# Fitting a minibinder to a GLEYA adhesin domain

The surface in question was a stretch of β-strands and their flanking loops on a GLEYA adhesin domain-containing protein from Dothideomycetes fungi. It mixed aromatic side chains with small polar ones and a few lysines. The binder was a 65-residue miniprotein. Nothing here was measured: every structure and every effect on binding was a computed prediction.

Target sequence: MTMYGNSDTKTYASTNGFLSIMQGSSVYQAVALPSSTLPNNTACPFWDDLKLYGASPDQGIFYSFNAAGTTVTYDYLLGRAGVPSEIYHFQVVYSTGAPGVFVYKYISVGSGNNGVDASVGIQGGNGFVQFSLDVADITPGMTITCDTNKSTCVAS

Starting binder: MSARKVNLPLSDEPERVELDDDIIAAYRRGENRFAVYVADDDDDADDIVLKLDFDKARAGEIEVV

The two are predicted to dock like this:
């Protein structure tokens, strides 16, 4: 996996809605990117104080590979801390055929939250993109493509 | 907090599998899909970090940090 020209096979998925290489973190306080509280190379599909509730048997962090093993999908299905009724379901897709490109797919983002307390974007040691911070700009069915080769995050 | 290596059973069916006394369970949902979640319905997790090594993660080997 490559992010801003840095590569590692070791990836770290946090219950607080981010994915990093080389180093993991469990920091829950979402702030503007770039952040020194995050690992240097971190993808933030929905960085927020999210929580995995055991009473919700569908909740977890999931991962899958395509048949060729060239595309990985990280799938987050979580609640929000203190608000177990708000469901957050989103994915990060990475393919070795598109190095440094991260695709965020949103299925649900809390009923009425939509990112009002979240940091969304991507950071590395030599660049970052803040797609949204503390604004209700994330919607179900939305896709964000973060290209660390161009330092862009584009919604579709 | 110390890294804990977990070997997840591979299954073609969605099922919960408890691994030791820890709250982590995993199962395969269809082809090449794995799930890691809290197995105890009275417990919550807000500080879990899953370490996934691409060379091993497809075989179901992960670490919890």
């Amino acid at each position: 996996m490559t992010m801003y020209g840095n590569s590692d096979t070791k990836t770290y998925a946090s219950t607080n809605g981010f994915l990093s290489i080389m180093q993991g973190s469990s920091v829950y306080q979402a702030v503007a990117l770039p952040s020194s509280t995050l690992p240097n190379n971190t993808a933030c599909p929905f960085w927020d104080d999210l929580k995995l509730y055991g009473a919700s048997p569908d909740q977890g962090i999931f991962y899958s590979f395509n048949a060729a093993g060239t595309t990985v999908t990280y799938d987050y299905l979580l609640g929000r801390a203190g608000v177990p009724s708000e469901i957050y379901h989103f994915q990060v897709v990475y393919s070795t055929g598109a190095p440094g490109v991260f695709v965020y797919k949103y299925i649900s983002v809390g009923s009425g939250n939509n990112g009002v307390d979240a940091s969304v974007g991507i950071q590395g040691g030599n660049g970052f993109v803040q797609f949204s911070l503390d604004v209700a700009d994330i919607t179900p069915g939305m896709t964000i493509t973060c290209d660390t080769n161009k330092s862009t995050c584009v919604a579709s | 907090m110390s890294a804990r290596k977990v070997n997840l059973p591979l299954s073609d069916e969605p099922e919960r599998v408890e691994l030791d006394d820890d709250i982590i369970a995993a199962y395969r949902r269809g082809e090449n899909r794995f799930a890691v979640y809290v197995a105890d319905d009275d417990d919550d997790a807000d500080d879990i970090v899953l370490k996934l090594d691409f060379d091993k993660a497809r075989a179901g080997e992960i670490e919890v940090v």

The starting binder had no reliable modelled position on the target. A script chose the replacements, applying each set to the best design so far.

## 1. I48Q

Let's talk about I48Q, which left predicted binding about the same. It put a polar amide in place of a hydrophobic side chain in a binder loop. Neither version settled convincingly on the target, so there were no contacts to compare, and the starting design stayed.

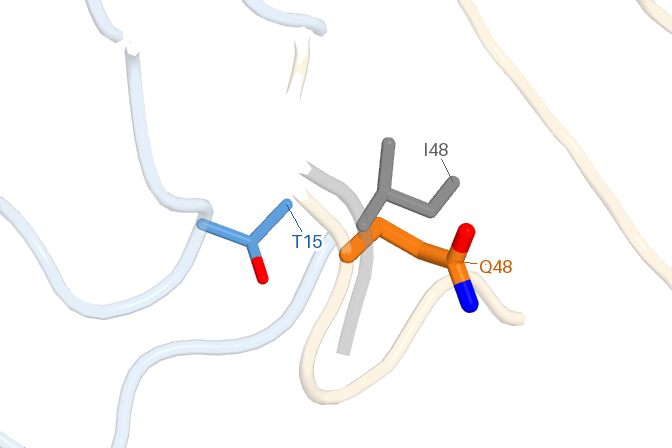
I48Q near target T15, with the old side chain in gray, the new one in orange and target residues in blue. Throughout, dashed lines are the polar contacts of just the one model drawn; the text goes by what most predictions agree on, which may be fewer bonds.

## 2. R29L

With R29L adopted, the target was predicted to be held about as tightly as before. Removing this positive charge from the binder's third strand still left the placement uncertain, and the replacement was dropped.

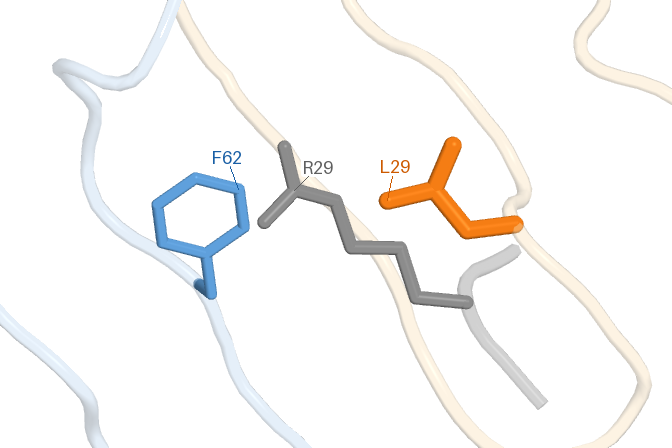
R29L, shown with target F62.

## 3. F54L

Provided F54L was present, the binder's modelled hold tightened. A credible complex appeared, in which the new loop leucine nestled against target M1, T9, T11, F65 and V72 and made a backbone hydrogen bond with target T9. Leucine is smaller and more flexible than phenylalanine, and probably fitted this patch more easily. This became the best design so far.

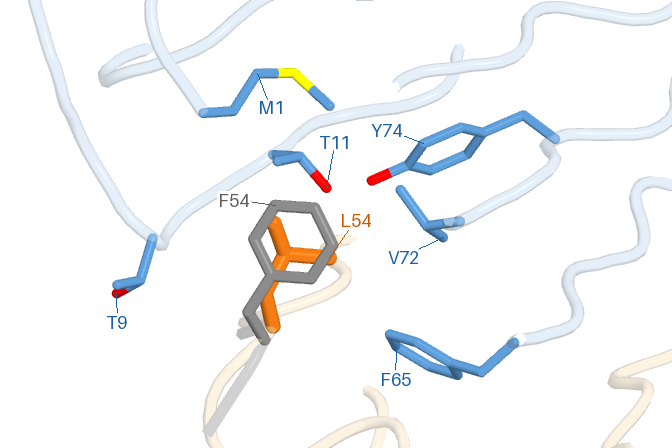
F54L among target M1, T9, T11, F65, V72 and Y74.

## 4. A39D, R58L and G60S

Together, A39D, R58L and G60S were predicted to be detrimental to binding. All sat in binder loops. R58 had rested on target F65 and G69, whereas leucine only brushed target Y63. Position 39 stayed marginal, and serine at 60 lost glycine's faint touch on target Y63.

Binder A45 and D46 found new contacts around target K51 to Y53, while binder V38 left target G54. Losing arginine's reach may have mattered, but no replacement was tested alone. None was kept.

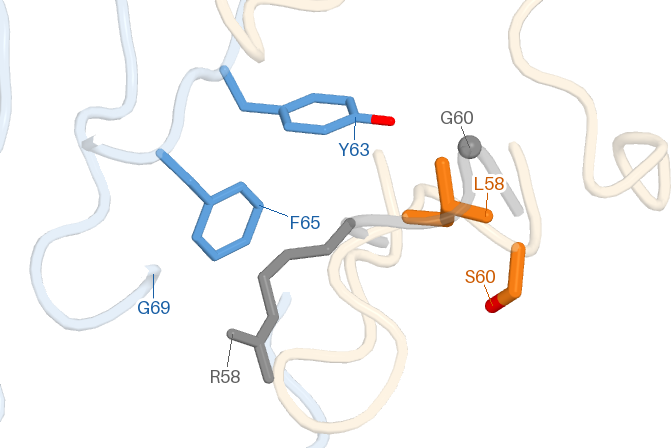
R58L and G60S beside target Y63, F65 and G69.

## 5. D41P, D47N, I48L and L52I

For the variant with D41P, D47N, I48L and L52I, predicted affinity rose. In the binder's long loop, P41 made a backbone hydrogen bond with target A55, which aspartate had only grazed, and D43 gained one with target G54. N47 kept the bond to target N16 and traded packing on target S26 for a bond to target T15. L48 added packing on that threonine.

In the fifth strand, I52 preserved leucine's bonds to target T11 and packing on target Y63 and Y74. A better-seated loop was a plausible explanation, though the credit belonged to the group. All four were carried forward.

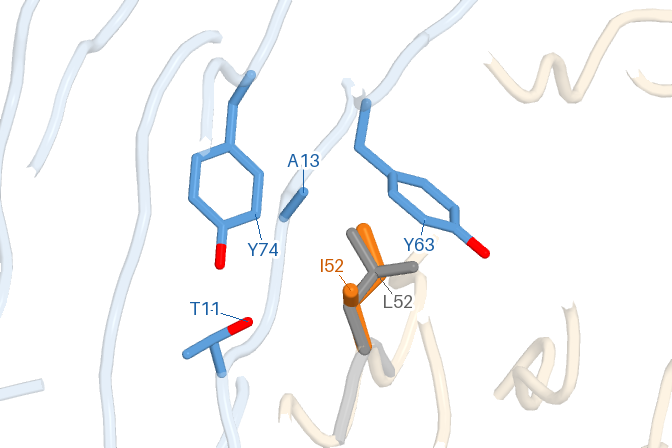
L52I with target T11, A13, Y63 and Y74.

## 6. V36D

Against the target, V36D was predicted to perform far worse than the best design so far. Valine, in the binder's fourth strand, had paired its backbone with target I61. With aspartate, the binder no longer had a dependable placement. Aspartate favors strands poorly and is costly to bury, so it may have undone the pairing or the fold itself. Valine stayed.

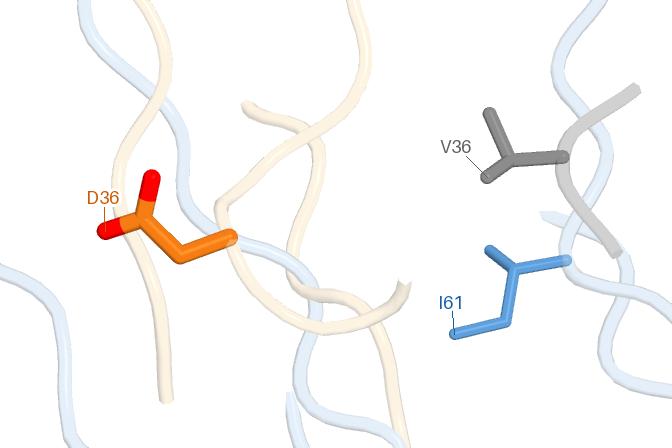
V36D beside target I61, with the variant laid onto the earlier design's pose.

## 7. L50W

Next came L50W, which hurt predicted binding. Both residues, in the binder's fifth strand, made a backbone bond with target A13 and leaned on target I61. Tryptophan also reached target F62 and Y63, but binder L8 and A57 lost their contacts with that tyrosine, and binder L54 stopped packing on target T9. The large ring seemed to displace its neighbors, and leucine was retained.

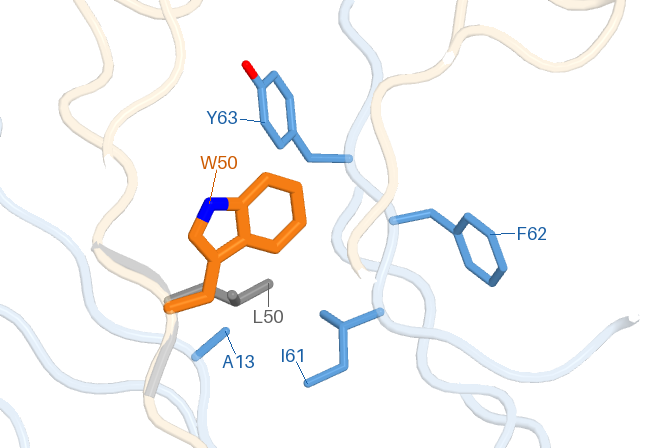
L50W with target A13, I61, F62 and Y63.

## 8. R33S, V49W and R58G

With R33S, V49W and R58G adopted, the target was expected to be held far more weakly. Serine in the fourth strand gave up R33's salt bridge to target D75 and most of its contact with target S64. Glycine lost R58's bond to the target A67 backbone and scarcely reached target F65.

In the fifth strand, W49 extended valine's footprint on target Y12, S25 and S26 to S14 and G24. Binder D46 also came near the like-charged target D49. The lost arginines may have outweighed the wider footprint, but the effects could not be separated. The set was discarded.

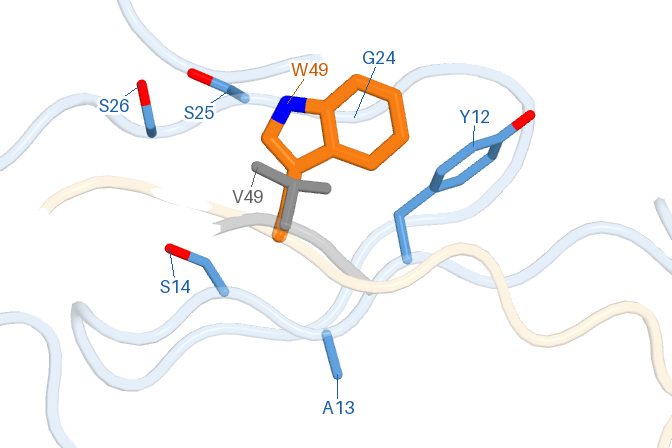
V49W against target Y12, A13, S14, G24, S25 and S26.

## 9. N32S

With N32S present, the modelled hold loosened greatly. Binder N32, in the loop before the fourth strand, had made a backbone hydrogen bond with target F65, and with serine the whole complex became uncertain. Serine has the same backbone groups, so asparagine perhaps helped shape the turn that presented them. It stayed.

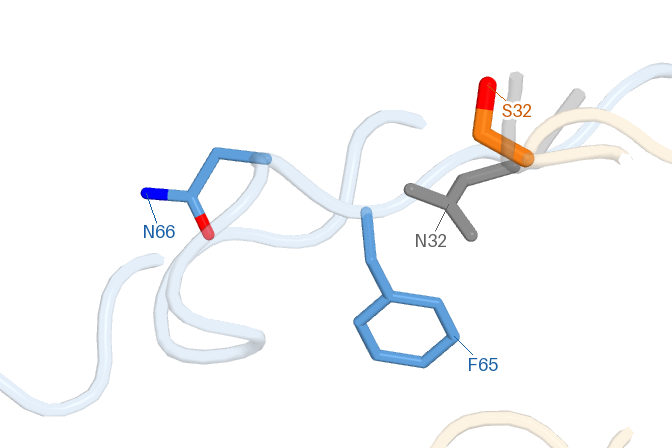
N32S near target F65 and N66.

## 10. A45G

A45G looked roughly neutral for predicted binding. The loop alanine had packed on target L52 and bonded to its backbone, while glycine only skimmed target K51, L52 and Y53. Binder D46 took over the backbone bond, and binder V65 met target Y12, but P41 and D43 lost their bonds to the target. The loop apparently rearranged for no net gain, and alanine remained.

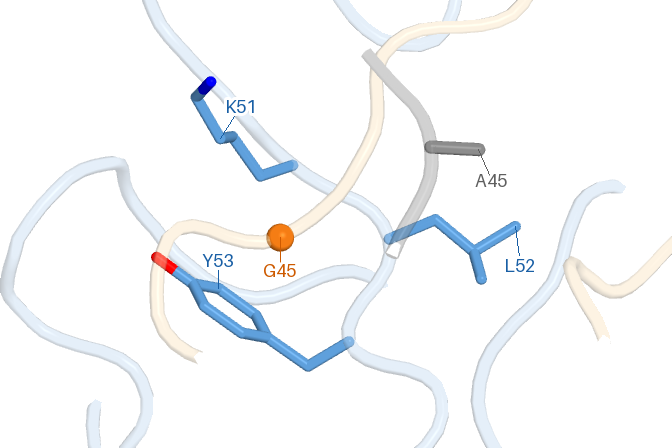
A45G with target K51, L52 and Y53, the old binder laid onto the new pose.

## 11. D40P, K51N, R58K and I62L

For the variant with D40P, K51N, R58K and I62L, computed affinity fell. In the fifth strand, binder K51 had lain along target K10 and Y12, and the shorter asparagine reached only Y12. K58 stayed on target F65 but moved its hydrogen bond from target A67 to G69.

Position 40 remained peripheral, and L62 packed on target Y63 as isoleucine had. Binder V38 and L48 lost packing on target G54 and T15. Several small losses may have added up, and nothing was kept.

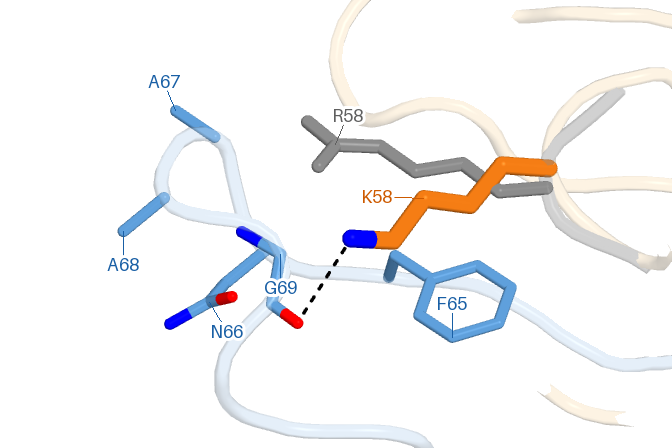
R58K beside target F65, N66, A67, A68 and G69.

## 12. D22V, D53P and V65F

The variant with D22V, D53P and V65F was predicted to outperform the best design so far. Binder positions 22 and 65 had no lasting target contact before or after. At the end of the fifth strand, proline gave up D53's hydrogen bond and most of its packing with target T9.

Elsewhere, binder F34, V38 and L54 gained packing on target F65, L52 and M1, respectively, while binder R33 lost its salt bridge. The replaced residues' own contacts did not explain the gain, though proline may have stiffened the backbone beside L54. All three went forward.

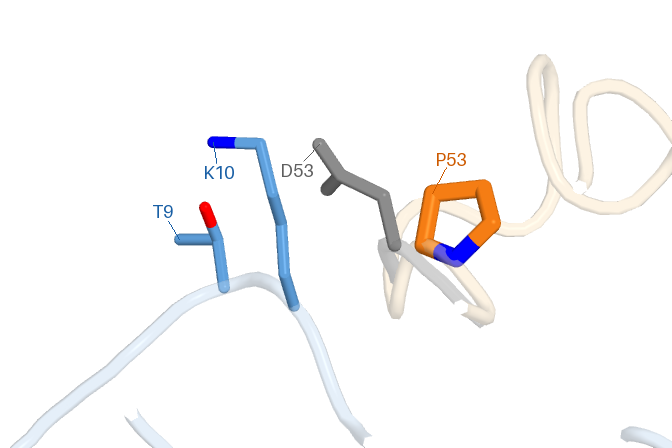
D53P next to target T9 and K10.

## 13. V38P

Consider V38P, which weakened predicted binding. Proline, in the binder's fourth strand, packed on target L52 and G54 just as valine had, and binder R33, D44 and A45 even added contacts. The contacts therefore did not explain the loss. Proline lacks a backbone NH and may have distorted the strand. Valine stayed.

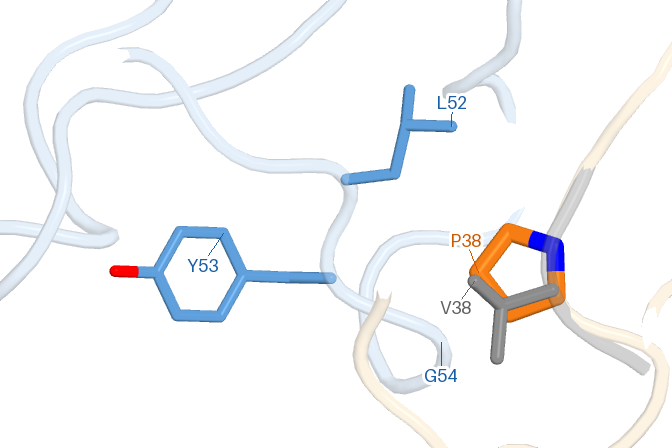
V38P with target L52, Y53 and G54.

## 14. N32I

With N32I adopted, the target was predicted to be held more weakly. The backbone bond to target F65 survived and binder R33 regained its salt bridge to target D75, but binder F34 came off target F65. Since serine had also fared poorly, the loop probably depended on asparagine's particular conformational preferences. N32 was retained.

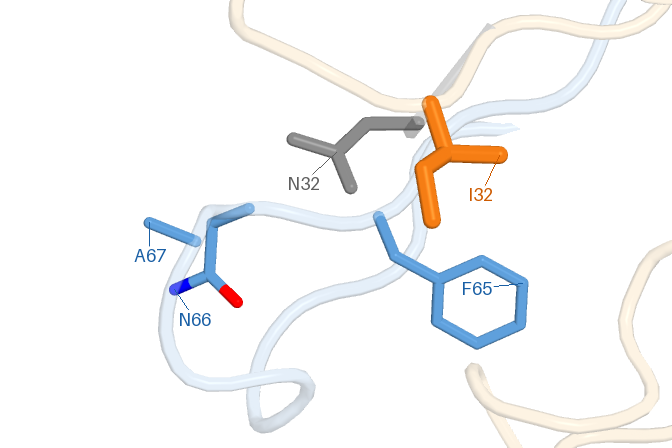
N32I near target F65, N66 and A67.

## 15. V49F, K56P and I62L

Provided V49F, K56P and I62L were present, the predicted hold tightened. F49 spread over target Y12, S14, G24 and S25, giving up valine's contact with S26. A flat ring plausibly suited this patch of a tyrosine and small residues, although tryptophan had covered it too in a much poorer combination.

In its loop, P56 kept lysine's packing on target F65 and G69 without the bond to target A67. L62 drew back from target Y63. Binder D46 gained a salt bridge with target K51, and binder N47 a bond to target S26, while binder L54 left target V72. The three were carried forward with shared credit.

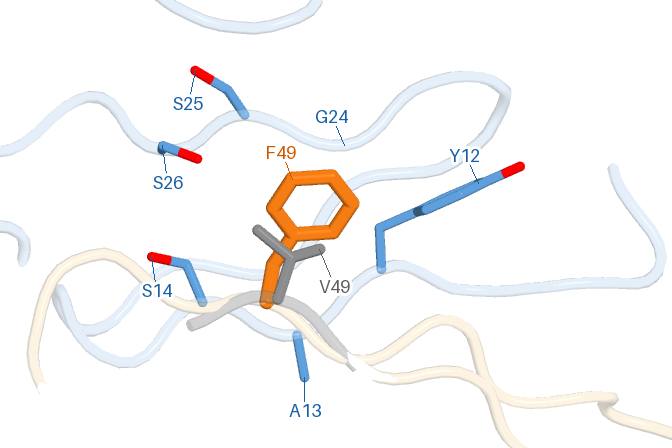
V49F against target Y12, A13, S14, G24, S25 and S26.

## 16. P41D

P41D was predicted to be about neutral for binding. Restoring the original aspartate preserved the backbone bond with target A55, suggesting that this loop contact did not need proline, at least by this stage. The best design so far kept P41.

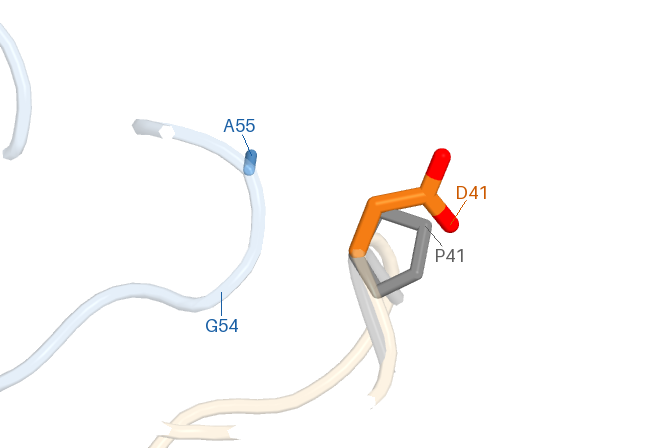
P41D beside target G54 and A55.

## 17. V38P

For V38P, now made on the updated binder, predicted affinity fell sharply. Packing on target L52 and G54 again persisted, and binder D44 and A45 again gained contacts. This time binder D46 also lost its salt bridge with target K51, which may have deepened the penalty. Both results were consistent with proline disturbing the strand and the loop after it. Valine stayed.

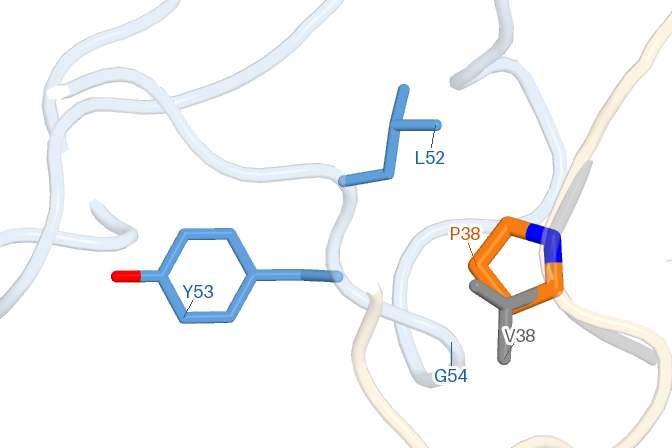
V38P with target L52, Y53 and G54.

## 18. Y27Q

The Y27Q variant was predicted to perform better than the best design so far. Neither residue, in the binder's third strand, made a persistent target contact, so the interface offered no explanation. An effect on the binder's own fold was possible. The replacement was kept.

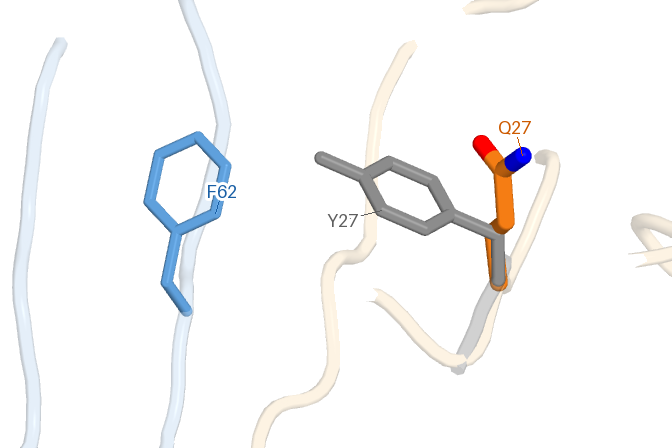
Y27Q, shown with target F62.

## The resulting binder

Design 18 was the best overall, with a confidently modelled interface and far better predicted binding than the start. It carried D22V, Y27Q, D41P, D47N, I48L, V49F, L52I, D53P, F54L, K56P, I62L and V65F.

Final binder: MSARKVNLPLSDEPERVELDDVIIAAQRRGENRFAVYVADPDDDADNLFLKIPLDPARAGELEVF

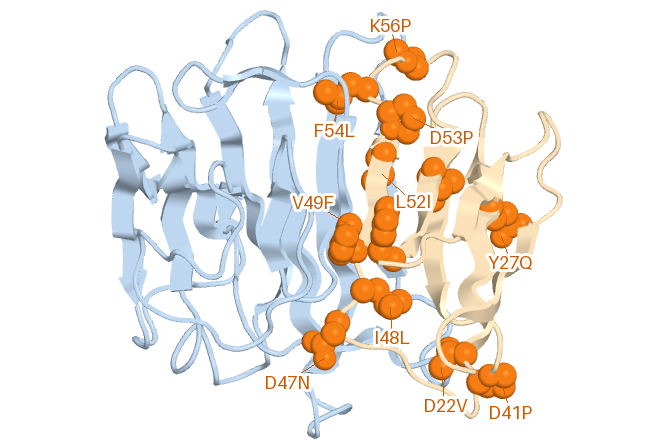
The whole final complex, with the target in pale blue, the binder in pale orange and the side chains that differ from the start as orange spheres.

## What this target wants

The predictions favored backbone pairing along two stretches of the target. Binder N32, F34 and V36 paired with target F65, Y63 and I61, while binder L48, L50, I52 and L54 paired with target T15, A13, T11 and T9. Between them, the binder's long loop bonded to target L52, G54 and A55 and offered acidic D44 and D46 to target K51.

Among binder side chains, the models favored medium-sized hydrophobics at 50, 52 and 54, with leucine at 54 the clearest single lesson. They preferred asparagine at 32 and strand-friendly valine at 36 and 38. Phenylalanine at 49, asparagine at 47 and prolines at 53 and 56 were supported only in combination, as was keeping the long K51 and R58. Positions 41 and 45 tolerated the alternatives tried.

The predictions argued against aspartate at 36, proline at 38, serine or isoleucine at 32, tryptophan at 50 and phenylalanine at 54. Extra contact alone was a poor guide, and side chains that appeared to preserve the paired backbone generally fared better.